Mutating a nanobody against Trichoplax dihydroneopterin aldolase

The target was dihydroneopterin aldolase from Trichoplax.

Target sequence: MAHILIKDLTMQAFVGIREEEFRNPQTVVLSLKIFTDINLARQKDDIHYTLNYVKVIEEIRLIVKRQHHKLLEYLGGDIISHLFASFDAIQHIELKVIKPKVVPDTKEVGVLISQDRSSYEAQ

Starting nanobody, numbered sequentially along the chain: QVQLQESGGGLEQAGDSLRLSCAASGLTFSKRGMGWFRQAPGKEREFVAYISGTGSITYYTNSVKGRFTISRDNAKNTVYLQMNSLKPEDTAVYYCARKREGSYGYGEEEYEYWGQGTQVTVSS

Structure prediction before any mutation:
């Protein structure tokens, strides 16, 4: 099983629990490995057998902008659930959500989430 | 189990409009894409339209683009097909179907649950 890579997708998001964080967006950086079966795309050069990563990124932006997310864990879960619901071909997602340079003496803090479609659909 | 039931078929004149509904039961309606297919007499079942679980992504076969609109209401577990500017070649039994996990494409092999069908007849 191969994956589509989206590395360091950078955007502004309303995240966090502090009052100023509700009024002021912060930089978040998203990296994803999205696992699909690419065997047909390797055998047939046809866009109908591959995941459209432009559309994937559009759906991610939609979810990030849809609401304020208090926890990065919740934001990450929201993104993952939305992608599974939007793209039937996705079988597994690895997602890293980070805030760069927000804690002294660290380059980044954030979460890493890994989820199978079977786990998503069992919820 | 997922169960699908189409309704809204009937006899129409060319140029008229018709709205089909597909009522779904089951716990995962909003988590999967849905499609409409049709089968004319003596022909194989063909893809008509697709909608993602969220409703944000749609796709249509070329012969219905601009005339048909697929939509869904996840609160009512229902998928719709609005058919405008009907033509005699739209005459068929229309089926709704739910996408198979991990599937690509829009052909009927990519779908795992099917309704019983509703007849649409368009006279010239």
């Amino acid at each position: 099983m191969a994956h589509i890579l989206i590395k360091d997708l950078t955007m502004q998001a309303f995240v966090g629990i502090r009052e100023e964080e509700f009024r002021n967006p912060q930089t978040v950086v998203l990296s994803l490995k999205i696992f699909t079966d690419i065997n047909l795309a390797r055998q047939k050069d046809d866009i109908h057998y591959t995941l459209n990563y432009v559309k994937v990124i559009e759906e991610i932006r939609l979810i990030v902008k849809r609401q304020h997310h208090k926890l990065l864990e919740y934001l990450g879960g929201d993104i993952i659930s939305h992608l599974f619901a939007s793209f039937d071909a996705i079988q597994h997602i690895e997602l890293k959500v980070i805030k760069p340079k927000v804690v002294p003496d660290t380059k980044e803090v954030g979460v890493l989430i890994s989820q199978d479609r079977s786990s998503y659909e069992a919820q | 189990q997922v169960q699908l039931q189409e309704s809204g078929g009937g006899l129409e004149q060319a140029g008229d409009s018709l709205r089909l509904s597909c009522a779904a039961s089951g716990l995962t309606f909003s988590k999967r894409g849905m499609g409409w297919f049709r089968q004319a007499p003596g022909k194989e079942r063909e893809f008509v339209a697709y909608i993602s679980g969220t409703g944000s992504i749609t796709y249509y076969t070329n012969s219905v683009k601009g005339r048909f609109t697929i939509s869904r209401d996840n609160a009512k577990n229902t998928v719709y097909l609005q058919m405008n500017s009907l033509k005699p070649e739209d005459t068929a039994v229309y089926y709704c179907a739910r996408k198979r996990e991990g599937s690509y494409g829009y052909g009927e092999e990519e779908y795992e649950y099917w309704g019983q069908g509703t007849q649409v007849t368009v006279s010239s």

All structures and outcomes came from comparing computed models, and none was measured.

The first candidate changed binder glycine 33 to alanine in CDR1, where the backbone hydrogen-bonded to target Asp88. The mutation was predicted to hinder binding severely. No reliable pose emerged, suggesting that even a methyl group crowded this spot or disturbed the backbone. The starting sequence remained the working design.

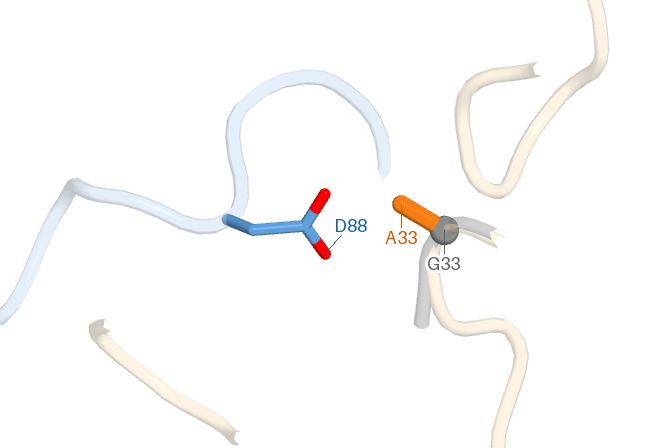
Glycine 33 to alanine, overlaid on the earlier pose near target Asp88, with the old residue gray, the new orange and the target blue. The close-ups each come from a single predicted structure, whose polar contacts are dashed; the description keeps to bonds found in a majority of the models.

Next came tyrosine 50 to histidine and serine 52 to lysine in CDR2, with tyrosine 106 to leucine in CDR3. Binder Tyr50 had hydrogen-bonded to target Asp88, while Ser52 and Tyr106 lay against target Ser86 and His48, respectively. Against the working design, this candidate ranked far lower for predicted binding. It could not be placed with confidence, and no single mutation could be blamed.

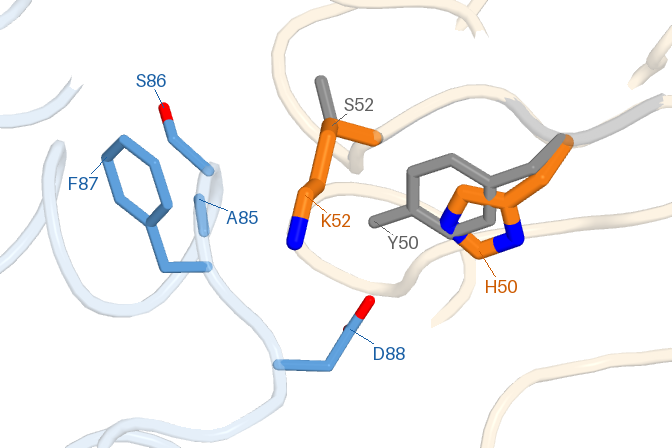
Serine 52 to lysine and tyrosine 50 to histidine, overlaid on the earlier pose near target Ser86 and Asp88.

Serine 52 to tyrosine, beside target Ser86, was combined with serine 103 to glycine and tyrosine 104 to leucine. In CDR3, Ser103 had shared a backbone hydrogen bond with target Ala89, and Tyr104 had covered target Thr36, Asp37, Tyr49, Thr50 and Ala89. Modelled affinity decreased sharply. The binding geometry was uncertain, though a ring at binder position 52 may have been too bulky.

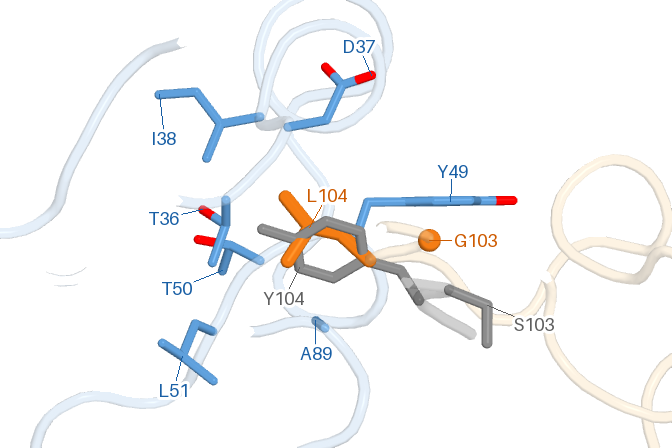
Tyrosine 104 to leucine and serine 103 to glycine, with target Thr36, Tyr49 and Ala89.

Lysine 31 to arginine altered a CDR1 residue that hydrogen-bonded to the target backbone at Tyr120, Glu121 and Gln123. Binding was expected to be weaker than the working design's. No dependable pose showed why, but lysine's compact amine may suit the carbonyls at this helix end better than arginine's broad tip.

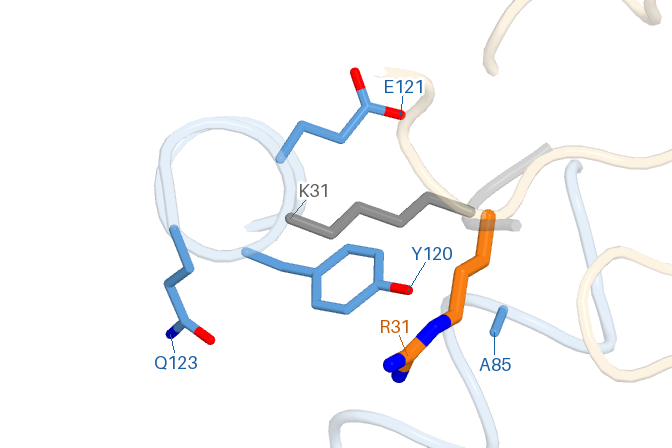
Lysine 31 to arginine, with target Tyr120, Glu121 and Gln123.

The next candidate carried serine 56 to threonine, glutamate 101 to alanine and glycine 105 to leucine. Binder Ser56 had hydrogen-bonded to target Glu59, Glu101 had touched target Arg117 close to Glu121, and Gly105 had shared a backbone hydrogen bond with target His48. This candidate was predicted to bind better and became the working design.

Thr56 kept its hydrogen bond, Ala101 made little contact, and Leu105 traded the backbone bond for packing against target Leu40 and Tyr49. Binder Tyr104 let go of target Asp37. Less repulsion between glutamates and more hydrophobic contact were both plausible reasons for the gain.

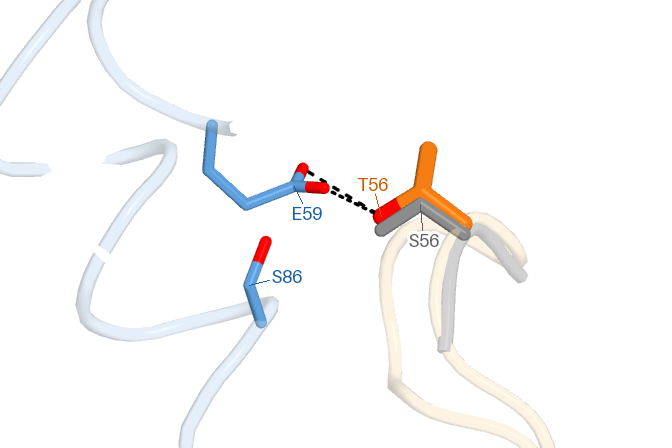
Serine 56 to threonine, with target Glu59 and Ser86.

Lysine 31 to arginine and glycine 33 to alanine returned alongside threonine 54 to arginine. The first two positions had held the target's terminal helix and Asp88, while binder Thr54 had rested on target His82, Ala85 and Ser86. Together the mutations were predicted to hinder binding greatly. No convincing complex formed, consistent with the earlier results for both CDR1 mutations.

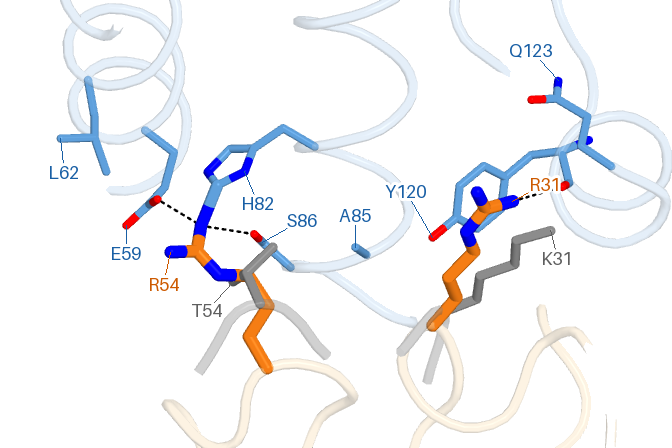
Lysine 31 to arginine and threonine 54 to arginine, with target His82, Ser86 and Tyr120.

Tyrosine 50 to tryptophan and tyrosine 104 to arginine replaced the binder's hydrogen-bonding partners for target Asp88 and Thr36. The pair ranked below the working design for predicted binding. Trp50 still bonded to Asp88, but Arg104 lay against target Leu40 and Tyr49, abandoning Thr36, Thr50, Leu51 and Ala89. Poorer coverage of that patch may have contributed.

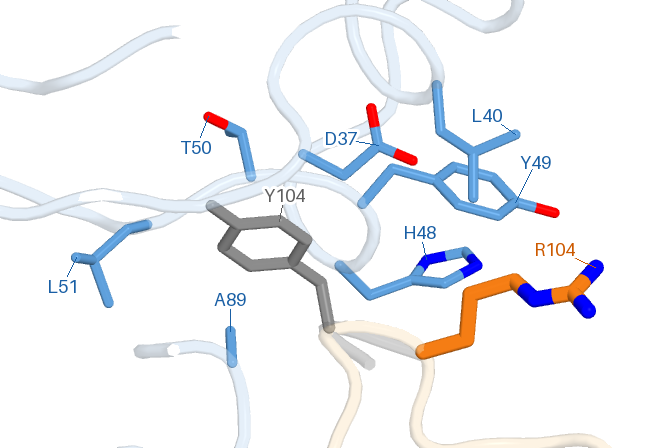
Tyrosine 104 to arginine, with target Leu40, Tyr49 and Thr50.

Another candidate joined lysine 31 to arginine, at the target's terminal helix, with threonine 54 to serine, beside target Ser86, and alanine 101 to arginine. Ala101 had only grazed target Asp88 and Arg117. Computed affinity roughly matched that of the working design, which was retained.

Arg101 hydrogen-bonded to target Gln91 and formed a salt bridge with Glu121, but approached the like-charged Arg117. Binder Ser54 gained a backbone bond to target Ala85, while binder Arg31 and Gly102 lost their bonds to target Glu121 and Asp88. Gains and losses may have cancelled.

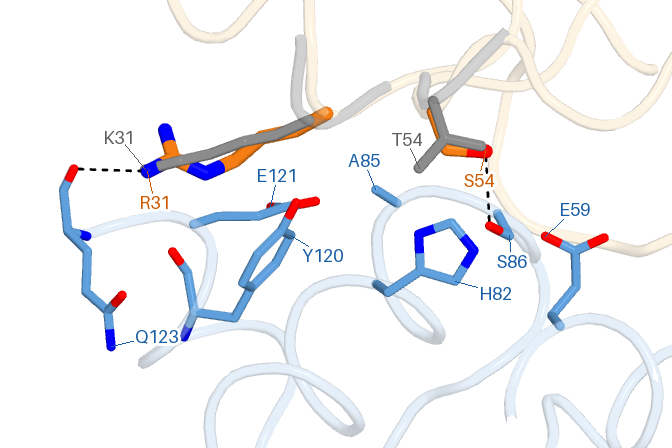
Lysine 31 to arginine and threonine 54 to serine, with target Ala85, Ser86 and Glu121.

Lysine 31 to methionine and threonine 56 to lysine changed residues that hydrogen-bonded to the target's terminal backbone and Glu59. Expected binding was much weaker than the working design's. The pose was unresolved, although methionine's inability to donate lysine's hydrogen bonds offered one explanation.

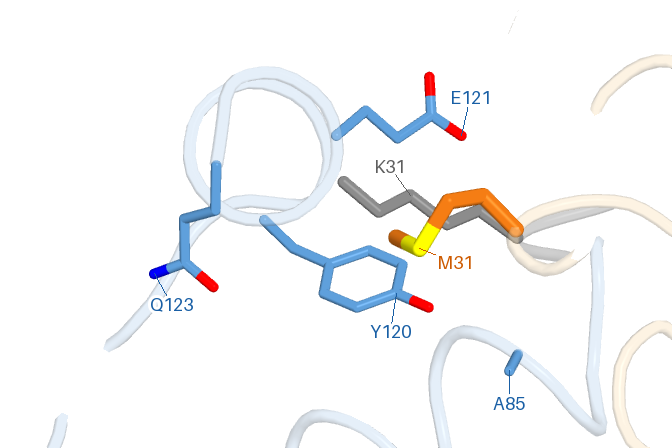
Lysine 31 to methionine, overlaid on the earlier pose near target Tyr120, Glu121 and Gln123.

In CDR3, glycine 102 to phenylalanine was paired with tyrosine 104 to leucine. Gly102 had shared a backbone bond with target Asp88, and Tyr104 had spanned target Thr36, Tyr49, Thr50, Leu51 and Ala89. The candidate was predicted to bind better, and both mutations were carried forward.

Phe102 kept the backbone bond and added packing against target Gln91 and Arg117, whose flat side-chain ends can suit an aromatic ring. Leu104 still covered target Tyr49, Thr50 and Ala89, and binder Ser103 made a backbone bond with Ala89. The added contacts probably outweighed those lost, though neither mutation was tested alone.

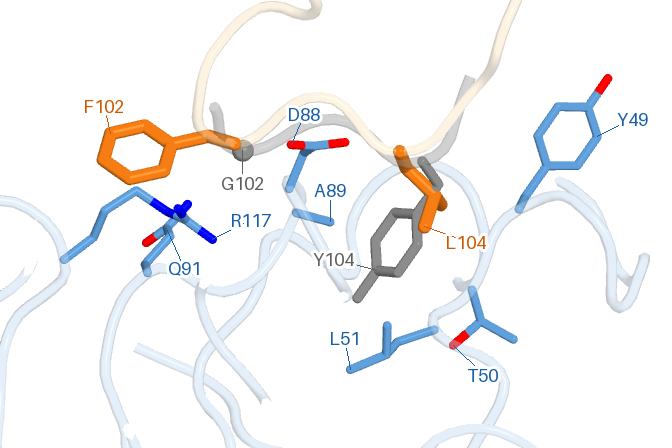
Tyrosine 104 to leucine and glycine 102 to phenylalanine, with target Tyr49, Gln91 and Arg117.

Serine 52 to methionine and glycine 53 to serine altered CDR2 where it touched target Ser86 and bonded to the backbone of Ala85. The pair was predicted to hinder binding badly. No trustworthy pose remained, as in the other candidates that enlarged binder Ser52, hinting at limited room there.

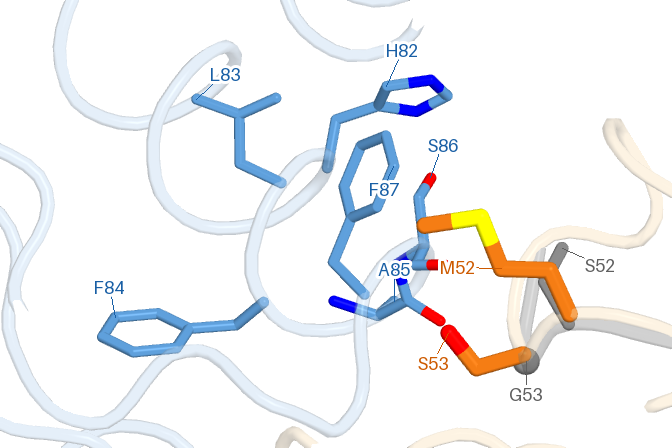
Serine 52 to methionine and glycine 53 to serine, overlaid on the earlier pose near target Ala85 and Ser86.

Threonine 54 to serine was then tried alone, where the threonine had contacted target His82, Ala85 and Ser86. It ranked above the working design for predicted binding and was adopted. Ser54 lost the His82 contact, kept a hydrogen bond to Ser86 and added a backbone bond with Ala85. Binder Lys99 also gained a salt bridge to target Asp88. Removing the methyl group probably let the loop settle against the helix.

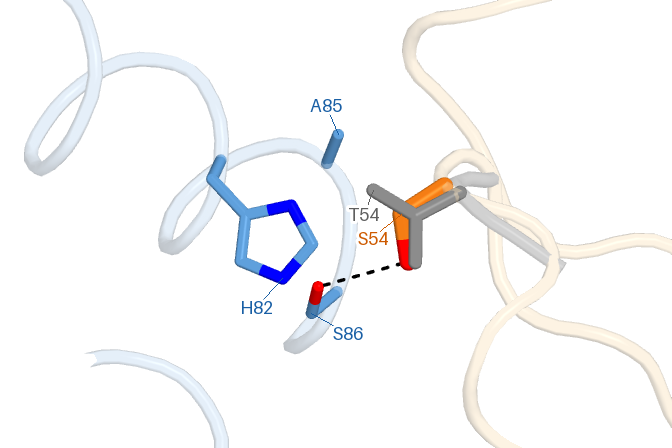
Threonine 54 to serine, with target His82, Ala85 and Ser86.

Serine 54 to tryptophan came with phenylalanine 102 to valine and serine 103 to lysine. Ser54 had held target Ala85 and Ser86, Phe102 had covered target Gln91 and Arg117, and Ser103 by now only brushed target Asp88 and Ala89. Predicted affinity fell steeply. Without a credible pose, crowding by tryptophan and loss of the phenyl ring remained conjectures.

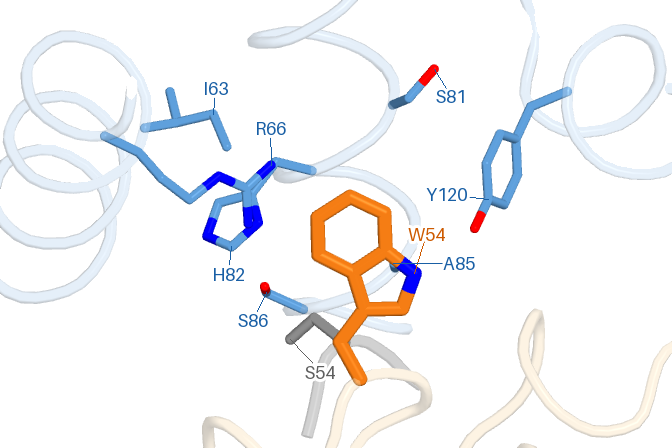
Serine 54 to tryptophan, with target His82, Ala85 and Ser86.

Tyrosine 50 to phenylalanine, serine 54 to glycine and leucine 104 to alanine trimmed binder residues that met target Asp88, Ser86 and the Tyr49 patch, respectively. Binding was expected to be far weaker than the working design's. The nanobody found no well-defined position, perhaps because two hydroxyls and a hydrophobic contact vanished together.

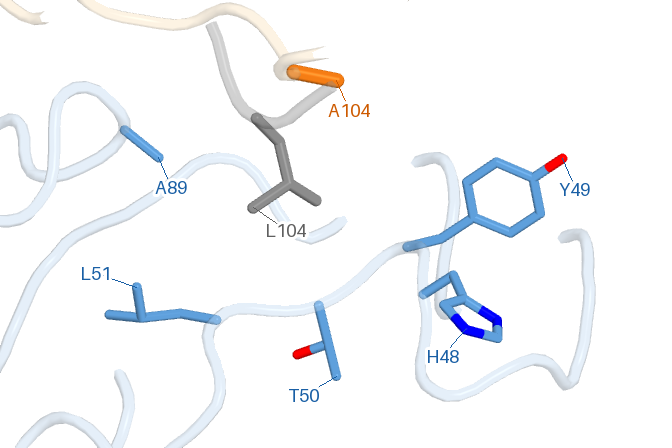
Leucine 104 to alanine, overlaid on the earlier pose near target Tyr49, Thr50 and Ala89.

Next were lysine 31 to histidine, threonine 56 to asparagine and alanine 101 to threonine. Lys31 had bonded to the target's terminal backbone, Thr56 had contacted target Glu59 and Leu62, and Ala101 had skimmed target Arg117. The candidate was modelled as binding much worse. Asn56 kept a bond to Glu59 but left Leu62, and Thr101 leaned on Arg117. His31 lost all of lysine's hydrogen bonds, plausibly the largest cost.

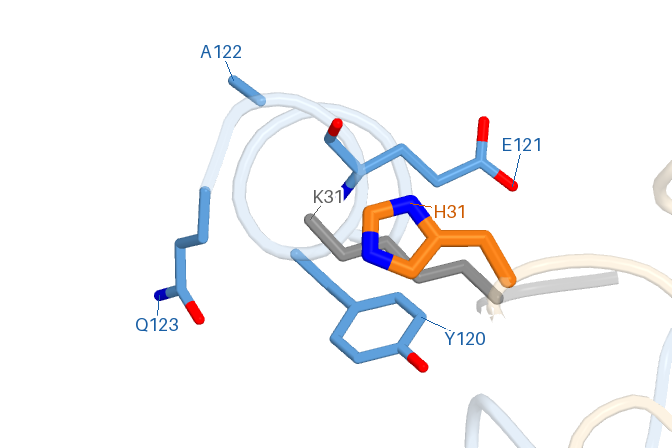
Lysine 31 to histidine, with target Tyr120, Glu121 and Gln123.

Phenylalanine 102 to glycine accompanied serine 103 to alanine and glutamate 110 to asparagine. Of these binder residues, only Phe102 had made substantial contact, with target Asp88, Gln91 and Arg117. The combination was predicted to hinder binding. Gly102 still bonded to Asp88, but the ring's packing disappeared, and binder Gly33 and Tyr50 lost their Asp88 bonds. The ring may have helped seat the surrounding interface.

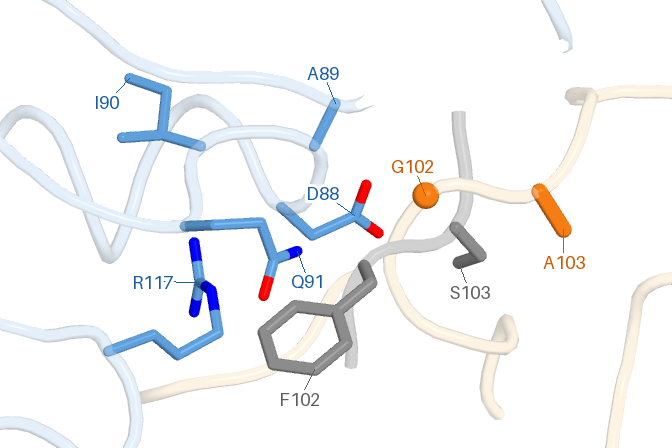
Phenylalanine 102 to glycine and serine 103 to alanine, with target Asp88, Gln91 and Arg117.

Glycine 53 to leucine and alanine 101 to leucine enlarged residues that had bonded to the backbone of target Ala85 and lightly touched target Arg117, respectively. The candidate ranked lower than the working design for predicted binding. The backbone bond survived and both leucines added packing, but binder Arg32 and Lys99 lost packing against target Glu121 and Asp88. The extra bulk may have displaced those charged neighbours.

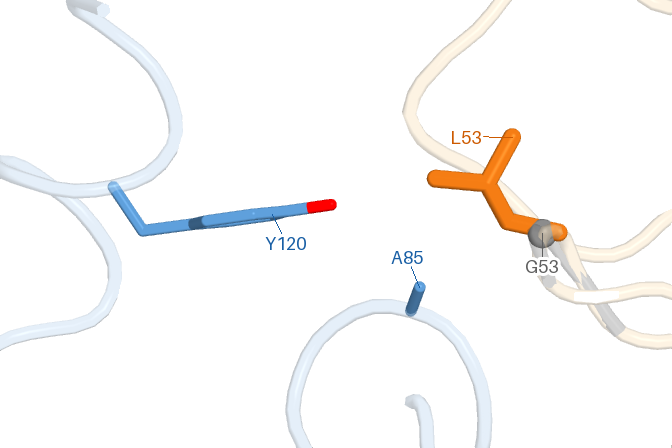
Glycine 53 to leucine, with target Ala85 and Tyr120.

The best design overall carried threonine 54 to serine, serine 56 to threonine, glutamate 101 to alanine, glycine 102 to phenylalanine, tyrosine 104 to leucine and glycine 105 to leucine. It was predicted to bind far better than the start, with moderate confidence in its interface.

Final sequence: QVQLQESGGGLEQAGDSLRLSCAASGLTFSKRGMGWFRQAPGKEREFVAYISGSGTITYYTNSVKGRFTISRDNAKNTVYLQMNSLKPEDTAVYYCARKRAFSLLYGEEEYEYWGQGTQVTVSS

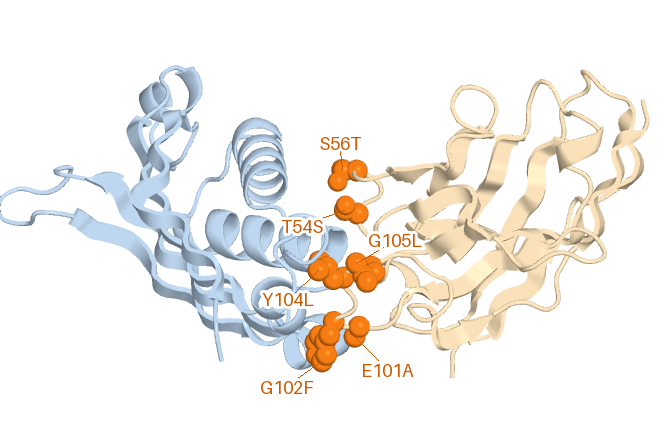
The final complex, with the target pale blue, the binder pale orange and the mutated side chains as orange spheres.

The predictions favored a binder that surrounded target Asp88 with Gly33, Lys99 and the backbone of residue 102, and capped the target's terminal helix with Lys31 while binder Arg32 paired with target Glu121. Against target Ala85 and Ser86, they favored the small Ser52, Gly53 and Ser54, with a hydroxyl at binder position 56 for target Glu59. In CDR3, where the evidence came from combined mutations, they preferred neutral Ala101, aromatic Phe102 against target Gln91 and Arg117, and leucines at 104 and 105 beside target Tyr49. They argued against replacing binder Lys31 or Gly33 and, less directly, against bulk at positions 52 to 54 or a charged or very small side chain at 104.